A tryptophan on a helix marked one side of this site, next to a sheet of mixed hydrophobic and polar residues and a proline-rich loop. The target was a bacterial DUF4019 domain-containing protein, and the binder was a nanobody, numbered here sequentially along its chain. Every structure and outcome below was computed, and none was measured.

Target: MKKYYIYWLLIIACGLSACGKPSSSHAEQEKAATDAALAWLALIDKGSYKESWEQSAVPFKNSLTPEKWAEMVKPVRAPLGKVESREVRNRDYMTELPGAPKGEYVIIQFKTQFENKKDAIETVTPMLEDGKWKVSGYFIK

Starting nanobody: QVQLVESGGGLVQAGGSLRLSCAASGFTYDIPYMYWYRQAPGKEREWVAAIGDFIFGTEYADSVKGRFTISRDNAKNTVYLQMNSLKPEDTAVYYCYVIQGGKYWGQGTQVTVSA

## Design 1: F54W

The binder's Phe54, in CDR2, rested against target Trp69 and Met72. With F54W, predicted binding was about equivalent to that of the starting design, which remained the incumbent. Tryptophan kept both partners, suggesting that the larger ring fitted but added little.

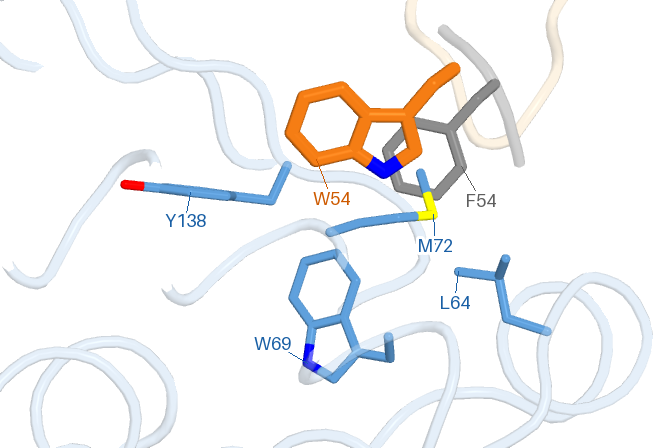
F54W near target Leu64, Trp69, Met72 and Tyr138, with the old side chain gray, the new one orange and target residues blue. These views use one predicted model apiece and draw its polar contacts as dashes; only those that persist from model to model count as bonds in the text.

## Design 2: G102Y

Gly102, in the binder's CDR3, made a backbone hydrogen bond to target Asp92. The predicted outcome of G102Y was a loss of affinity. No reliable binding pose emerged, so crowding by the ring is only a guess.

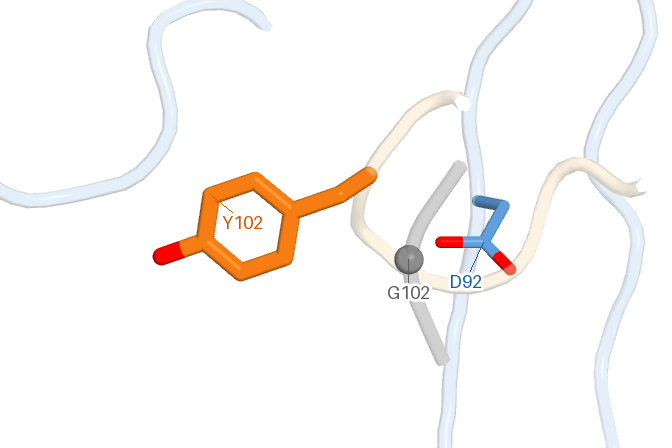
G102Y beside target Asp92.

## Design 3: G101S

The neighboring Gly101 also bonded to target Asp92 through its backbone. Under G101S, the modelled interface became weaker. The nanobody again could not be placed with confidence, leaving no contacts to explain the loss.

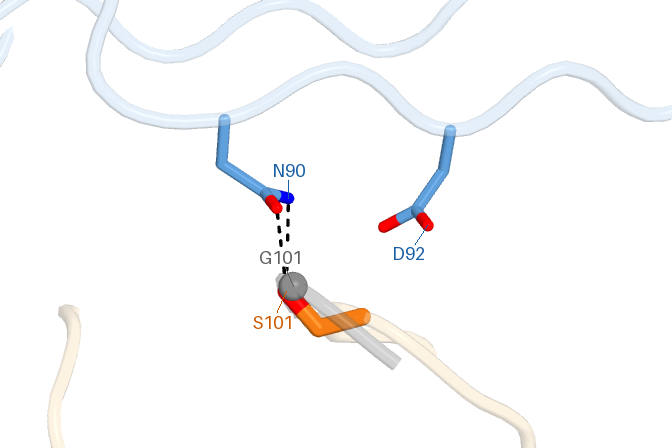
G101S near target Asn90 and Asp92.

## Design 4: I99E

CDR3's Ile99 lay against target Asp92, Met94 and Ile107. Under I99E, predicted affinity moved downward. The pose was uncertain, but a carboxylate would plausibly be unwelcome between an aspartate and two hydrophobic side chains.

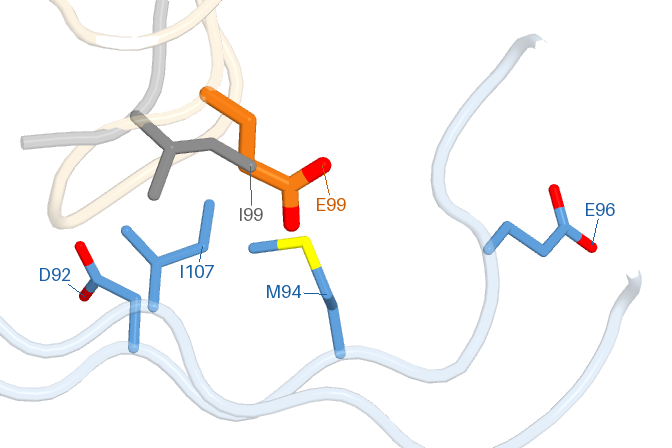
I99E with target Asp92, Met94, Glu96 and Ile107.

## Design 5: E59K

Glu59, in CDR2, touched Gly99 in the target's loop. E59K was predicted to bind far better and became the incumbent. Lysine touched the same glycine, so the contacts did not explain the gain. A positive charge may suit this loop, which follows target Glu96, though no salt bridge appeared.

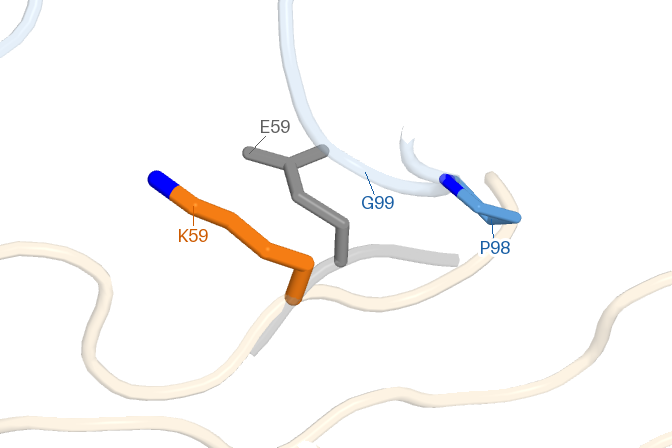
E59K beside target Pro98 and Gly99.

## Design 6: Y33L

CDR1's Tyr33 contacted target Leu97, Ile107 and Thr125, and hydrogen-bonded to the threonine. For Y33L, the prediction was a large loss of affinity. Leucine kept only Leu97, probably because it lacked both the ring's reach and its hydroxyl.

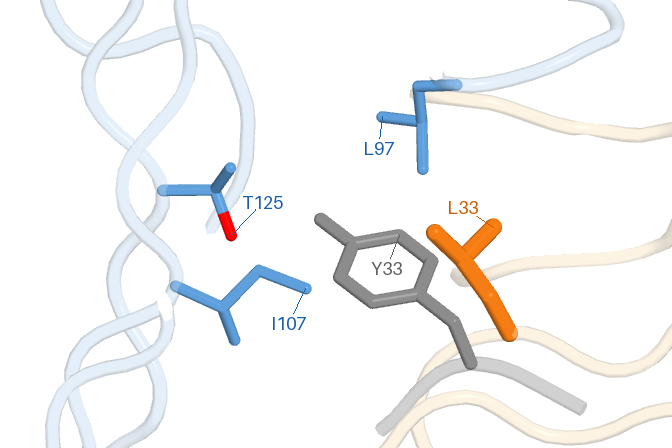
Y33L with target Leu97, Ile107 and Thr125.

## Design 7: I55L and F56Y

In CDR2, Ile55 nestled against target Phe60, Trp69, Gly137 and Tyr138, with a backbone hydrogen bond to Ser63, while Phe56 touched Gly99. Under I55L and F56Y, the computed interface became much weaker.

Leu55 kept Phe60 and Trp69 and reached Leu64, but lost the other three partners. Tyr56 hydrogen-bonded to the backbone of target Pro98. Elsewhere, the binder's Tyr37 gained Pro98, while its Tyr33 lost packing with Leu97 and Thr125. Leucine's different branching may have unsettled the fit, but neither change was tested alone.

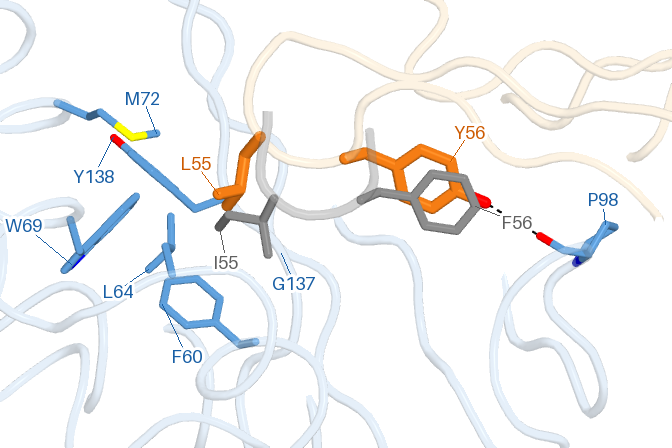
I55L and F56Y among target Phe60, Leu64, Trp69, Met72, Pro98, Gly137 and Tyr138.

## Design 8: F54V and K59E

In the incumbent, Phe54 touched target Met72 and Lys59 touched Gly99. With F54V and K59E, predicted affinity fell sharply.

Valine only grazed Met72, glutamate found no stable partner, and the pose shifted. The binder's Pro32 and Tyr33 picked up target Phe139, but Tyr33 lost packing with Leu97 and Thr125, and Asp53 lost its hydrogen bond to the Tyr138 backbone. Undoing E59K probably hurt, so valine's share was unclear.

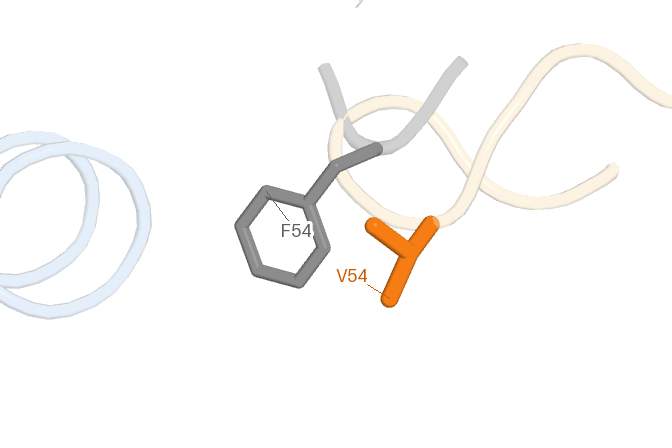
F54V, with the old binder laid onto the new pose and no target residue close enough to draw.

## Design 9: G52F and I99V

CDR2's Gly52 had no consistent partner, and Ile99 still sat on target Asp92, Met94 and Ile107. Together, G52F and I99V were predicted to bind better than the incumbent, and both were carried forward.

Phe52 reached target Leu97 and Ala100, while Val99 gave up Ile107. The binder's Pro32 gained Ile107, Tyr37 gained Pro98, and Phe56 traded Gly99 for Pro59. Filling empty space beside a hydrophobic loop is an appealing explanation, but the two changes could not be credited separately.

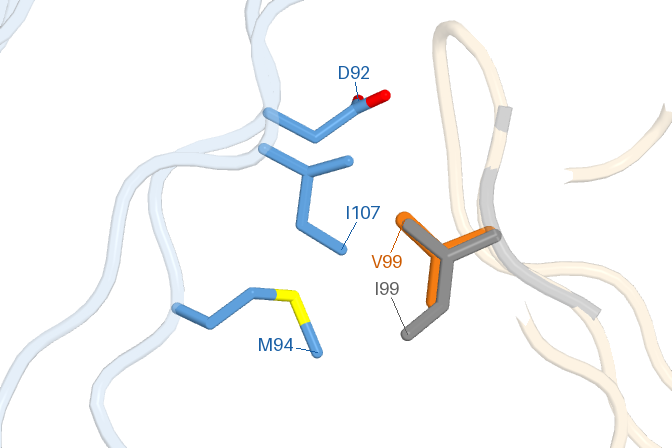
I99V with target Asp92, Met94 and Ile107.

## Design 10: D30S

Asp30, in CDR1, made a backbone hydrogen bond to target Gln109 and leaned on Lys141. The predicted outcome of D30S was a gain of affinity, making this the new incumbent. Serine kept both contacts, and the binder's Asp53 and Ile55 gained packing on target Tyr138. A smaller, neutral residue may have let the binder settle better, despite giving up a negative charge beside a lysine.

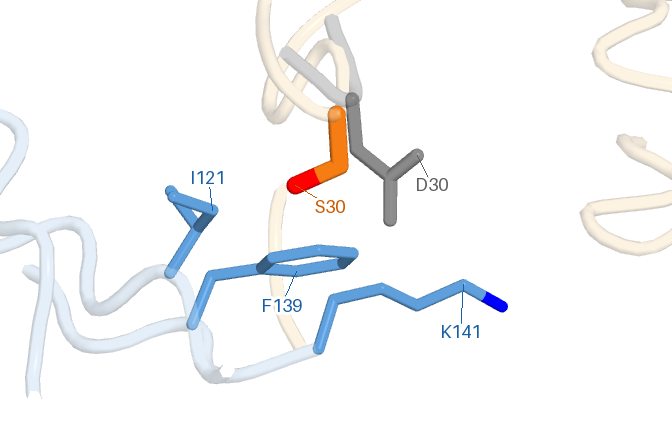
D30S near target Ile121, Phe139 and Lys141.

## Design 11: G101R

The backbone of the binder's Gly101 now bonded to both target Asn90 and Asp92. Under G101R, the modelled interface became neither stronger nor weaker, and glycine stayed.

Arginine kept the Asp92 bond and packed against Asn90 instead of bonding to it. The binder's Phe52 gained Gly99, while Asp53 and Ile55 lost their Tyr138 packing. Lack of room therefore seems a poor explanation for the earlier serine result, although the surrounding sequence had changed since.

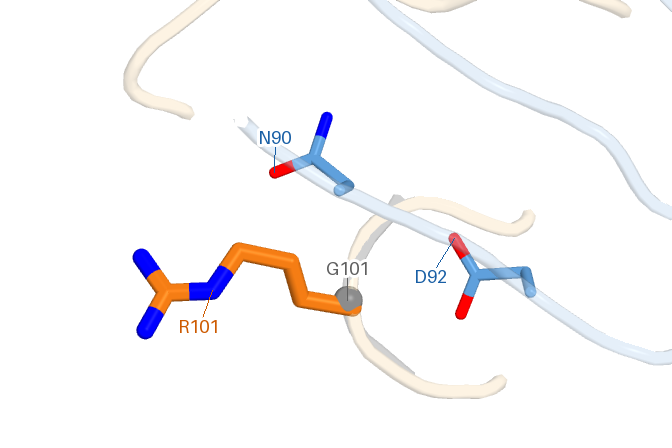
G101R near target Asn90 and Asp92.

## Design 12: S30G

The binder's Ser30 touched target Lys141 and bonded to Gln109 through its backbone. Under S30G, predicted affinity hardly moved, and serine was retained. Glycine kept the bond but lost Lys141, and the binder's Pro32 lost Thr123. This suggested that D30S had helped more by removing aspartate than by adding a hydroxyl.

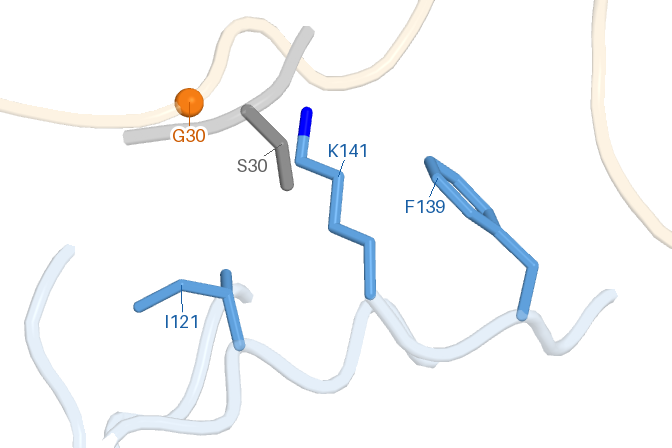
S30G near target Ile121, Phe139 and Lys141.

## Design 13: Y33E and F54A

The binder's Tyr33 contacted target Ile107 and hydrogen-bonded to Thr125, while Phe54 rested on Trp69. With Y33E and F54A, predicted binding was far worse than the incumbent's.

Glu33 kept only Ile107, and Ala54 merely brushed Tyr138 and Phe139. The binder's Asp53 lost Tyr138 packing and Asn74 lost Lys141, although Tyr29 gained a hydrogen bond to Arg89 and Val99 reached Ile107. Removing either ring could have accounted for the drop.

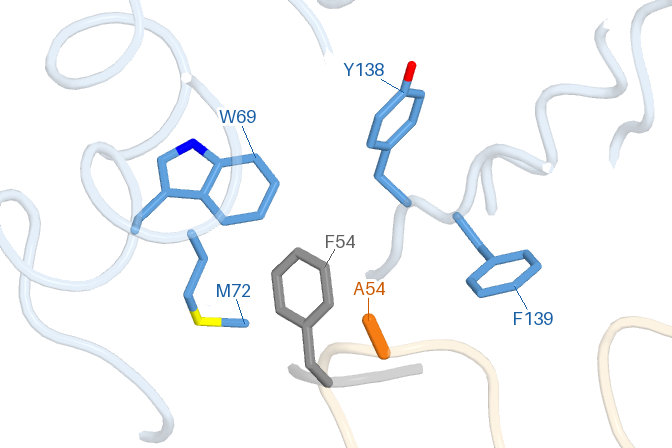
F54A with target Trp69, Met72, Tyr138 and Phe139.

## Design 14: K103F

CDR3's Lys103 lay along target Met94. For K103F, the prediction was a large loss of affinity. Phenylalanine still touched Met94, and the binder's Val99 gained Ile107, so the contacts offered no explanation. Lysine's charge may have mattered near target Asp92.

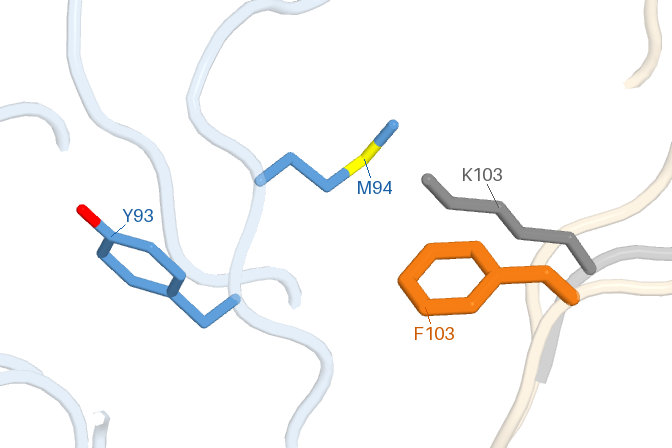
K103F beside target Tyr93 and Met94.

## Design 15: F54D

The binder's Phe54 was still seated on target Trp69. Under F54D, the computed interface became much weaker. Aspartate touched Gly137 instead. The binder's Asp53 gained a salt bridge to Lys141 but lost Tyr138 packing, Ile55 lost Trp69, and Tyr37 lost Pro98. A short, charged side chain was probably a poor cover for this hydrophobic patch.

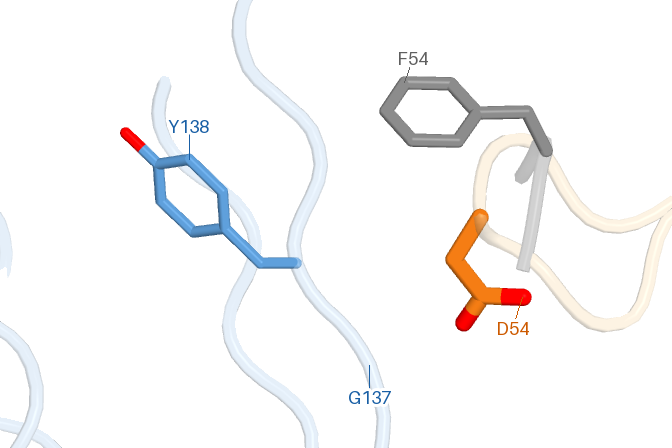
F54D near target Gly137 and Tyr138, with the old binder laid onto the new pose.

## What the predictions favored

The best overall was design 10, carrying D30S, G52F, E59K and I99V. It was predicted to bind far better than the start, with a confidently modelled interface.

Final nanobody: QVQLVESGGGLVQAGGSLRLSCAASGFTYSIPYMYWYRQAPGKEREWVAAIFDFIFGTKYADSVKGRFTISRDNAKNTVYLQMNSLKPEDTAVYYCYVVQGGKYWGQGTQVTVSA

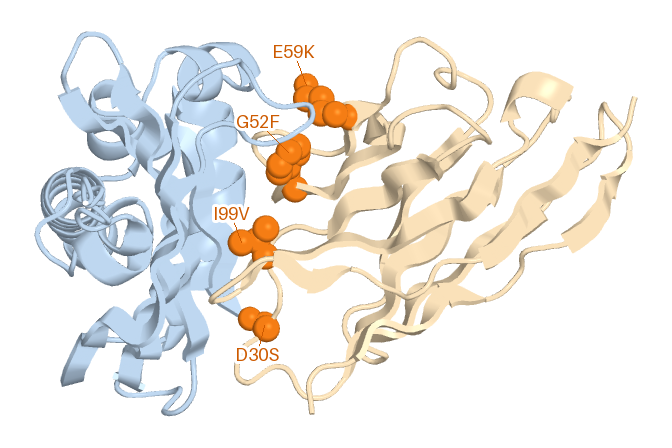
The final complex, with the target pale blue, the binder pale orange and side chains that differ from the start as orange spheres.

The predictions favored aromatic residues at two binder positions: tyrosine at 33, against target Ile107 and Thr125, and phenylalanine or tryptophan at 54, against Trp69. Ile55 and Phe56 were best left as a pair. Along the target's loop, they favored lysine at binder position 59, and Phe52 when introduced together with Val99.

On the target's strands, they favored backbone hydrogen bonds from serine or glycine at binder position 30 to Gln109, and from glycine or arginine at 101 to Asp92. Position 99 suited a branched hydrophobic residue, 102 glycine and 103 lysine.

The changes to avoid, by these predictions, were acidic residues at binder positions 30, 54, 59 and 99, loss of the ring at 33 or 54, aromatics at 102 or 103, and serine at 101.